Nanobody designs against a Brevibacillus thioredoxin domain-containing protein

The nanobody covered a patch of loops and helix ends on its target, a thioredoxin domain-containing protein from Brevibacillus. On one side of the patch, a loop bearing proline, leucine and cysteine ran into a helix. On the other, a loop bearing isoleucine, serine and valine lay beside a second helical stretch.

Target sequence: MKEIIDVQKVIQVDLLHTEYSIFYLYTPLCGTCQIASQMVTMLEQLFPSVVFYRVNINTHKKLAQDWKITSVPCLIIYQRDREVARKYAFESVPDLYSWLQSLSIFQ

Starting nanobody: EVQLVESGGGLVQPGRSLTLSCAASGFTVSLYNMGWYRQAPGKQRELVAAIEGSSTRYADSVKGRFTISRDNAKNSIYLQMNSLRPEDTALYYCAAARPGSIDDYWGQGTQVTVSS

Structure prediction before any mutation:
Amino acid sequence: MKEIIDVQKVIQVDLLHTEYSIFYLYTPLCGTCQIASQMVTMLEQLFPSVVFYRVNINTHKKLAQDWKITSVPCLIIYQRDREVARKYAFESVPDLYSWLQSLSIFQ
Amino acid sequence: EVQLVESGGGLVQPGRSLTLSCAASGFTVSLYNMGWYRQAPGKQRELVAAIEGSSTRYADSVKGRFTISRDNAKNSIYLQMNSLRPEDTALYYCAAARPGSIDDYWGQGTQVTVSS
């Protein structure tokens, strides 16, 4: 996953040139985020055409407010510059894979 | 009201040891994810150590030298810093978060300076 340093560049520029982007949102002081990060890393290998980002919410508080993030870990799916789905429950890689496959954007 | 008060910072020579303390009030430390961050001048704040339930985690730069611990009776956490190096010089912050929360609580910080 690509760690976001400049979130405004990603939102304003990179998303416009990418069909699908996935954002993994976390905080460093979050033990469940360590497990979820491993799941998302494996998920990334199953979707090589999708760009995966990771975002530290502690250093991107405005993004958390603008996107109305309520908890971590969180996955958010963008199609170009538009959010199309989000998930707060990380049960397993097969569950995450099935969830992504069920979205009409991956049909 | 959540409050975190760090103490134990100071000026020390390289190779020496220092213990930081963080007294918490307004919550029970054993129910929160607790940790120590540090920020050197011109650098981003980084997680140094965390204690989450019975688990501990450390930044690679401090593994084997630093130890985080919790004393539930004193509602406090500690950072034992051994074999201190000049690059450990930073403002050290105690931090707390409820599991899954995006809102972290921070202390005011305690300065650690390691110089010969």
């Amino acid at each position: 996953m690509k760690e976001i340093i400049d979130v405004q560049k990603v939102i304003q520029v990179d998303l416009l040139h990418t069909e699908y982007s996935i954002f993994y949102l976390y905080t460093p002081l979050c033990g469940t985020c360590q497990i979820a990060s491993q799941m998302v890393t494996m998920l990334e290998q199953l979707f090589p055409s999708v760009v995966f980002y990771r975002v530290n919410i502690n250093t991107h508080k405005k993004l958390a407010q603008d996107w109305k993030i309520t908890s971590v870990p969180c996955l958010i799916i963008y199609q170009r510059d538009r959010e199309v789905a989000r998930k707060y429950a990380f049960e397993s890689v097969p569950d995450l894979y099935s969830w992504l496959q069920s979205l009409s954007i991956f049909q | 009201e959540v409050q975190l008060v760090e103490s134990g910072g100071g000026l020390v020579q390289p190779g020496r040891s220092l213990t930081l303390s963080c007294a918490a009030s307004g919550f029970t430390v054993s129910l929160y994810n607790m940790g120590w961050y540090r920020q050197a001048p011109g650098k981003q704040r980084e997680l140094v150590a965390a204690i989450e339930g019975s688990s501990t985690r450390y930044a690679d730069s401090v593994k084997g030298r630093f130890t985080i611990s919790r004393d539930n009776a004193k509602n406090s956490i500690y950072l034992q810093m051994n074999s201190l190096r000049p690059e450990d010089t930073a403002l050290y912050y105690c931090a707390a978060a409820r599991p899954g929360s995006i809102d972290d609580y921070w202390g005011q910080g305690t300065q650690v300076t390691v110089s010969s």

Numbering is sequential along each chain and follows no antibody scheme. All structures and outcomes were computed predictions of the interface, with nothing measured at the bench.

At the start, binder Asn33 (CDR1), Tyr37 and Leu47 (framework), and Glu52 and Arg57 (CDR2) gathered around the target's Pro28 to Gly31 stretch. In CDR3, Gly100 made a backbone hydrogen bond with target Val72, Ile102 rested against target Ile57, Ile69, Ser71 and Val72, and Asp104 bonded to target Asn58. Each design applied swaps to the best binder so far, called the incumbent, and was compared with it.

Glu52His, in CDR2, came out ahead in the prediction and became the incumbent. The glutamate had hydrogen-bonded to the backbone of target Cys30 and Gly31, whereas the histidine simply lay against Gly31. Binder Arg57 gained a bond to the backbone of target Leu29, and binder Asp104 lost its bond to target Asn58. The ring may have let CDR2 settle better against the loop.

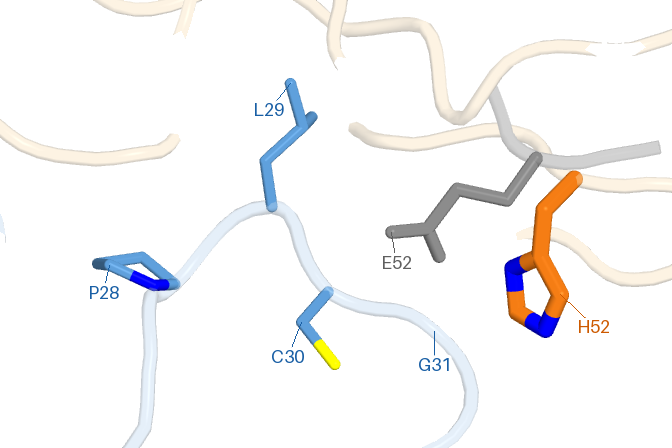
Glu52His beside target Pro28 to Gly31, with the old side chain gray, the new one orange and target residues blue. Each close-up shows one of several predicted models, with close polar atoms joined by dashes; only those that persist from model to model count as bonds in the text.

Asp103Glu, in CDR3, scored level with the incumbent and was not kept. Neither side chain held a lasting contact with the target, so lengthening the acid by one carbon presumably had little to act on.

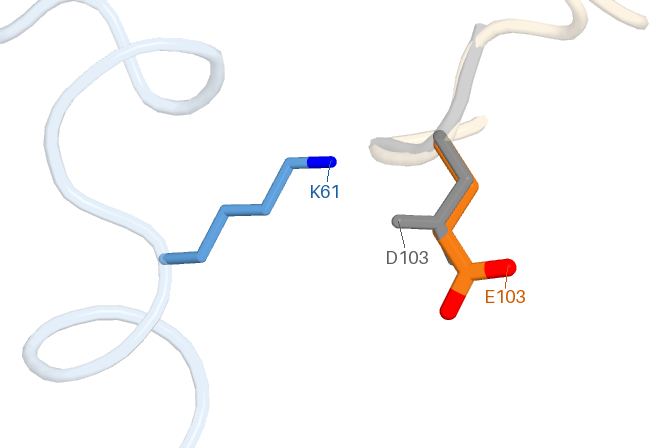
Asp103Glu shown with target Lys61.

Asp104Glu, one position along, left predicted affinity about where it was. The aspartate had leaned on target Leu29, and the longer glutamate did the same while also reaching target Asn58 with a hydrogen bond. That extra bond brought no evident benefit, and the incumbent stayed.

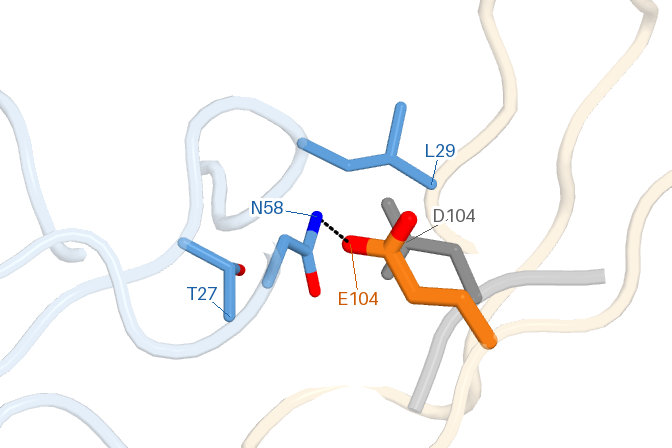
Asp104Glu with target Thr27, Leu29 and Asn58.

With Arg57Gln in CDR2, predicted affinity fell, and the swap was dropped. Arginine had hydrogen-bonded to the backbone of target Pro28 and Leu29 and lain along target Gln34. Glutamine only grazed Pro28 and Gln34. It probably lacked the reach and the spread of donors that let arginine engage neighboring backbone carbonyls.

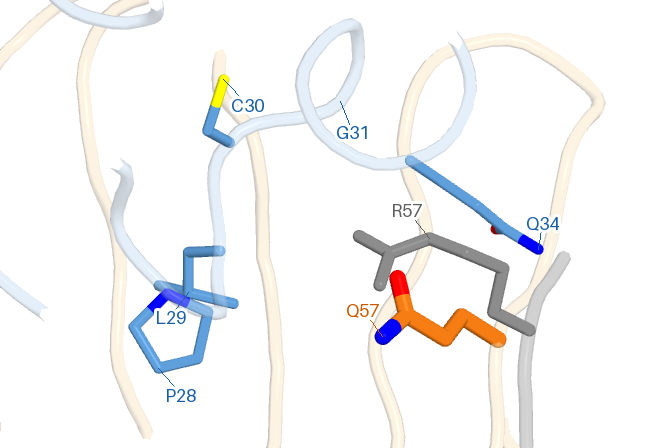
Arg57Gln with target Pro28 to Gly31 and Gln34.

Arg57Lys + Ser101Arg, in CDR2 and CDR3, came out far behind in the prediction. The nanobody could no longer be placed reliably on the target, leaving no new contacts to interpret. Lysine may have failed to replace arginine's backbone bonds, or a large side chain may not have fitted where Ser101 had only skimmed target Thr27 and Val72. Neither swap was retained.

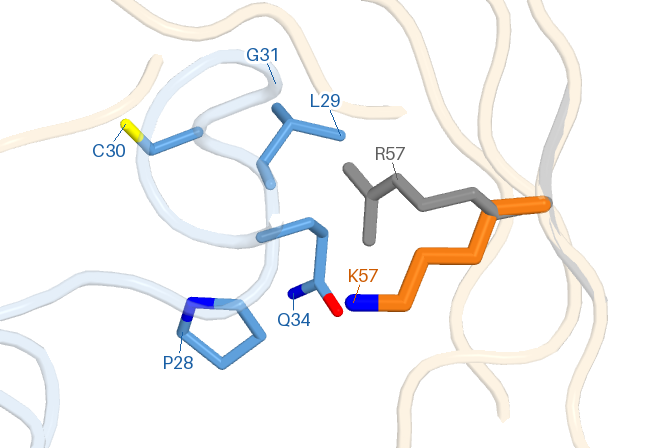
Arg57Lys laid onto the earlier design's pose, with target Pro28 to Gly31 and Gln34.

Asn33Asp, in CDR1, was computed to be favorable and joined His52 in the incumbent. Asparagine had rested against target Leu29 alone. Aspartate kept that contact, added target Cys30 and hydrogen-bonded to the backbone of target Gly31, although binder Gly100 lost a backbone bond to target Ser71. Backbone NH groups at the start of a helix often lack partners, which would make Gly31 a good site for a carboxylate.

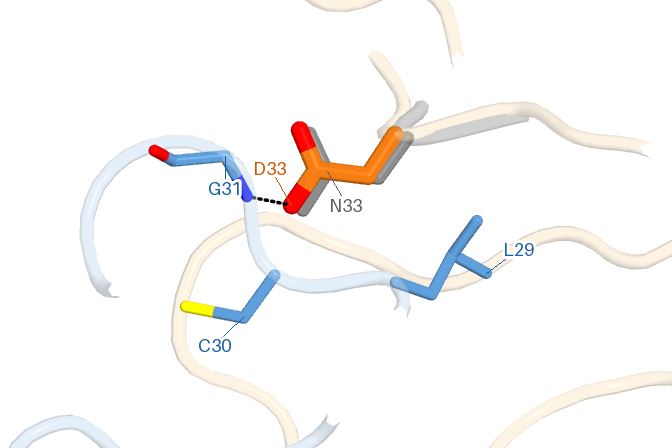
Asn33Asp with target Leu29, Cys30 and Gly31.

Gly100Asn + Asp104Val, both in CDR3, scored above the incumbent, and the pair was carried forward. Asn100 preserved the backbone pairing with target Val72 and added hydrogen bonds to target Thr32 and the Val72 backbone. Position 104 only brushed target Leu29 and Asn58, before and after. Elsewhere, the binder's Ile102 backbone gained a bond to target Asn58, while its Tyr37 lost one to target Leu29 and its Asp103 lost a salt bridge to target Lys61. The asparagine's bonds offered the likelier explanation, but neither swap was tested alone.

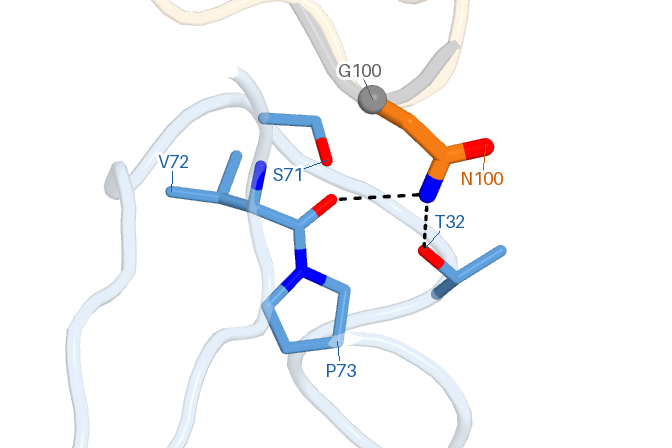
Gly100Asn with target Thr32, Ser71, Val72 and Pro73.

Gly35Val, in CDR1, was computed to be strongly unfavorable and was discarded. Glycine had made glancing contact with target Leu29, and with valine no dependable arrangement of the complex emerged. A branched side chain may have taken up room that the target's leucine needed.

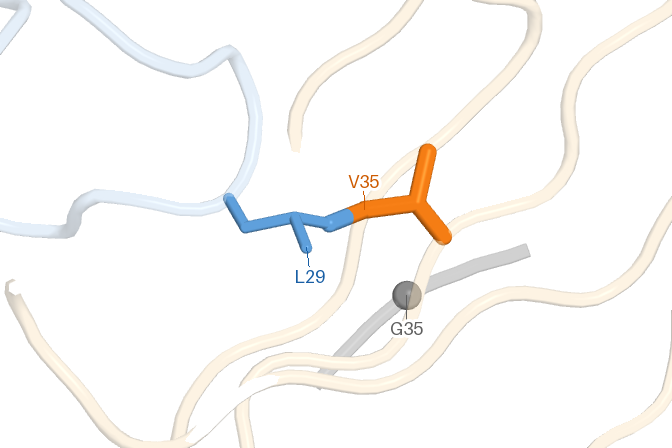
Gly35Val with target Leu29.

Asp33Leu + Ala95Val, in CDR1 and CDR3, scored far below the incumbent, which stayed. The binding geometry became too uncertain to read. Leucine had no polar group to reproduce the aspartate's bond to target Gly31, and valine added bulk where alanine had just reached target Leu29. Either change could have been responsible.

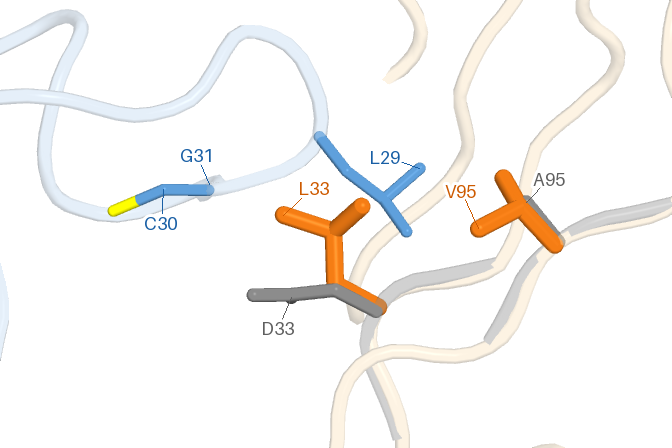
Asp33Leu + Ala95Val laid onto the earlier design's pose, with target Leu29, Cys30 and Gly31.

For Ala96Leu + Asn100Tyr, both in CDR3, predicted affinity fell sharply, and the pair was set aside. Tyrosine kept the backbone pairing with target Val72 and pressed against target Thr32, but the asparagine's side-chain bonds to both were gone. Position 96 remained at the fringe of target Leu29, while binder Tyr37 gained packing and a hydrogen bond there. The lost amide bonds may have mattered, though strain from the larger Leu96 could not be excluded.

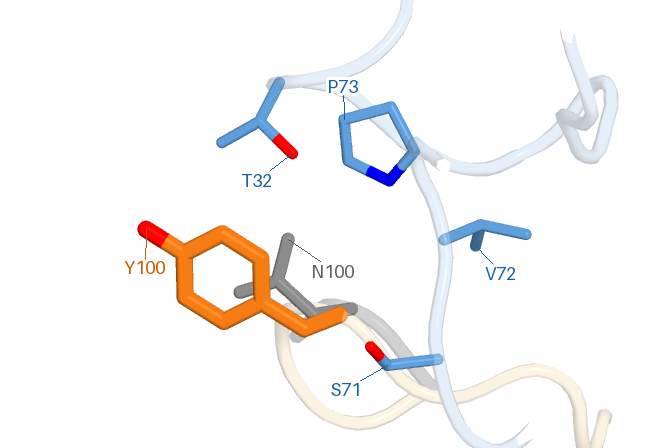
Asn100Tyr with target Thr32 and Ser71 to Pro73.

Ala50Trp + Asn100Lys, in CDR2 and CDR3, finished far behind in the prediction and was not adopted. Unlike the small alanine, tryptophan packed against target Leu29 and Gly31 and bonded to the Leu29 backbone. However, binder Asp33, His52 and Arg57 lost contacts with target Cys30, Gly31 and Leu29, respectively, suggesting that the ring displaced its neighbors. Lys100 kept only the backbone pairing with target Val72, so both swaps had plausible costs.

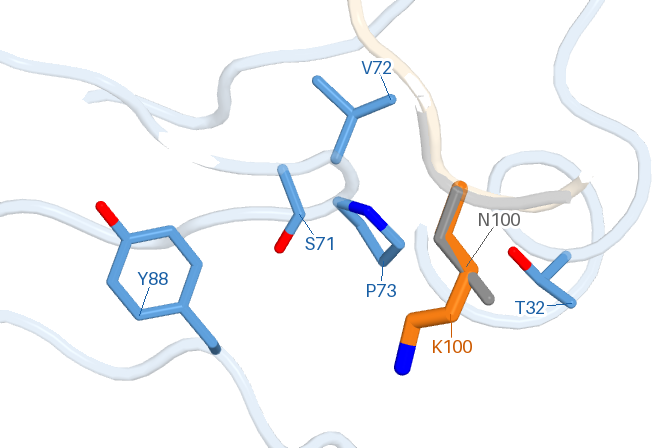
Asn100Lys with target Thr32, Ser71 to Pro73 and Tyr88.

Ala97Ser, in CDR3, was computed to be neutral, and alanine stayed. Both residues made only marginal contact with target Leu29, and the added hydroxyl found no partner on the target.

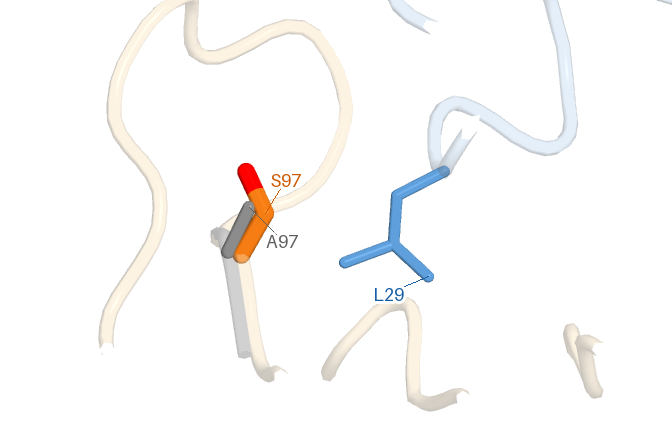
Ala97Ser with target Leu29.

Ser54Gly, in CDR2, roughly tied with the incumbent in the prediction and was not taken up. The position had no persistent target contact in either form, so removing the side chain apparently cost the interface nothing.

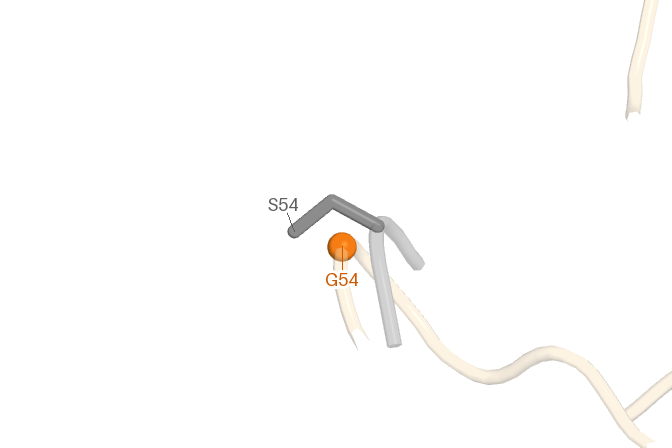
Ser54Gly, with no target residue near enough to be drawn.

Asp33Trp, in CDR1, scored below the incumbent and was rejected. Tryptophan spread across target Leu29, Cys30, Gly31 and Val72 but gave up the hydrogen bond to Gly31. Binder Tyr37 gained contacts with target Leu29 and Asn58, while binder Asn100 lost its bond to target Thr32 and the Ile102 backbone lost its bond to target Asn58. Broader packing seemingly did not repay the lost polar contacts.

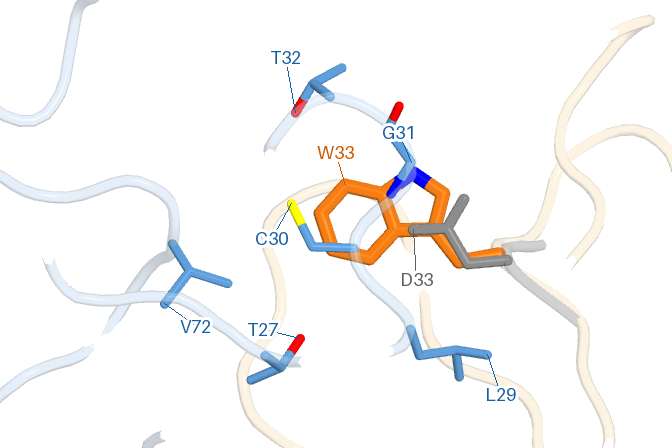
Asp33Trp with target Thr27, Leu29 to Thr32 and Val72.

With Asp33Ile + Met34Tyr, neighbors in CDR1, predicted affinity fell steeply, leaving the incumbent in place. Isoleucine touched only target Leu29, losing Cys30 and the Gly31 bond, and position 34 stayed peripheral. Binder His52 came off target Gly31, and binder Ile102 lost target Val72 and Asn58, although binder Tyr37 picked up target Pro28 and Asn58. Removing the carboxylate probably contributed, but the bulky Tyr34 could also have distorted the nanobody.

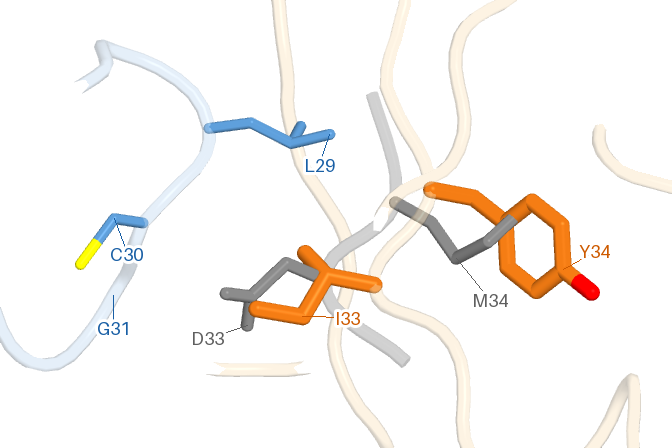
Asp33Ile + Met34Tyr with target Leu29, Cys30 and Gly31.

Gly35Leu + Ile102Met, in CDR1 and CDR3, was computed to be highly unfavorable and went no further. No trustworthy placement on the target was found. This echoed Gly35Val and fitted a shortage of space near target Leu29. Whether methionine could replace isoleucine against target Ile57, Ile69, Ser71 and Val72 remained unresolved.

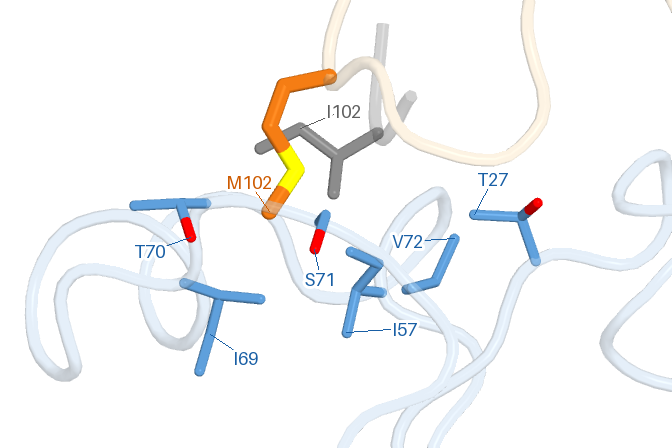
Ile102Met laid onto the earlier design's pose, with target Thr27, Ile57 and Ile69 to Val72.

Asp33Glu + Ile102Val, in CDR1 and CDR3, came out about even in the prediction, so the incumbent held. Glutamate reproduced the aspartate's packing against target Leu29 and Cys30 and its bond to Gly31. The smaller valine kept target Ile57, Ile69 and Ser71 but lost Val72 and the backbone bond to Asn58. New contacts from binder Tyr37 to target Pro28 and Leu29 may have offset those losses.

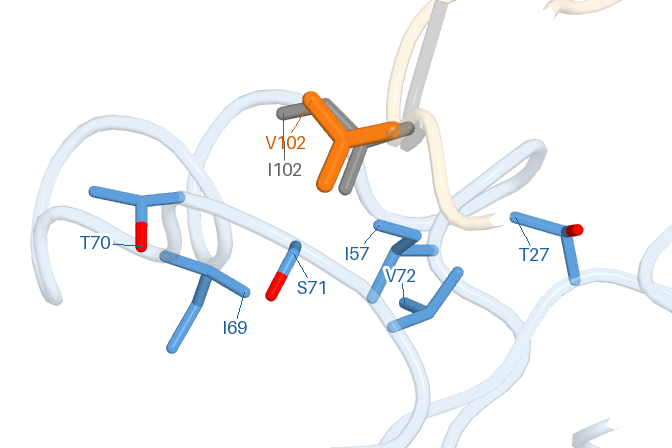
Ile102Val with target Thr27, Ile57 and Ile69 to Val72.

Asp33Glu + Val104Tyr, in CDR1 and CDR3, left predicted affinity essentially unchanged and was not kept. Glutamate again matched the aspartate's contacts. Where valine had scarcely reached the target, tyrosine lay against target Thr27, Leu29 and Asn58 and hydrogen-bonded to Thr27 and the Leu29 backbone. Binder Tyr37 also gained contacts, while the binder's Ile102 backbone lost its bond to target Asn58. The contacts did not explain why this fuller interface earned no advantage.

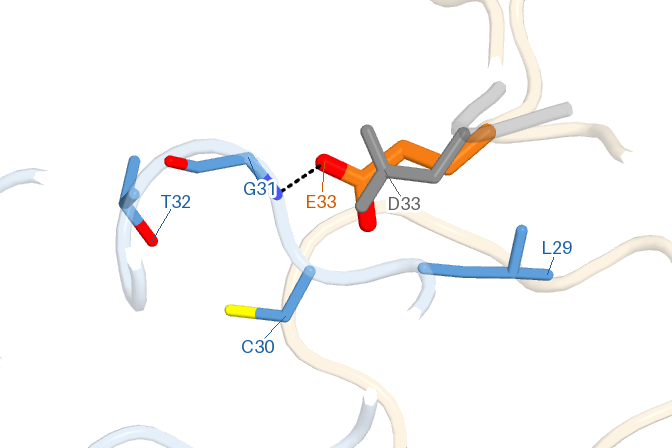
Asp33Glu with target Leu29 to Thr32.

The best design overall carried Glu52His + Asn33Asp + Gly100Asn + Asp104Val. It came out far ahead of the starting nanobody in the prediction, and its interface was modelled with moderate confidence.

Final nanobody: EVQLVESGGGLVQPGRSLTLSCAASGFTVSLYDMGWYRQAPGKQRELVAAIHGSSTRYADSVKGRFTISRDNAKNSIYLQMNSLRPEDTALYYCAAARPNSIDVYWGQGTQVTVSS

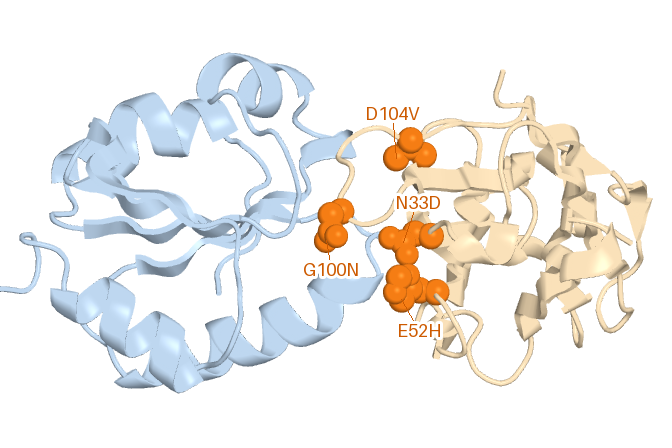
The whole final complex, with the target pale blue, the binder pale orange and side chains that differ from the start as orange spheres.

Against this target, the predictions favored a binder that satisfied the backbone around target Leu29 without crowding it. Binder position 33 did best with an acid bonding to target Gly31: aspartate was the isolated gain, and glutamate appeared to serve in paired swaps. Histidine was preferred to glutamate at 52, and arginine to glutamine at 57, where it held the backbone of target Pro28 and Leu29. Framework Leu47 covered target Pro28 but was never varied. In CDR3, the favored arrangement had an asparagine at 100 bridging target Thr32 and Val72, and a branched hydrophobic residue at 102 against target Ile57 and Ile69, though the evidence for both came from paired swaps.

The predictions argued against replacing binder Gly35 with larger residues or trading the acid at 33 for a hydrophobic side chain. Designs with added bulk at binder positions 34, 50, 95, 96 or 101 also fared badly, always alongside another suspect swap. Conservative changes at 54, 97, 103 and 104 made little difference, and extra contacts alone were a poor guide to predicted affinity.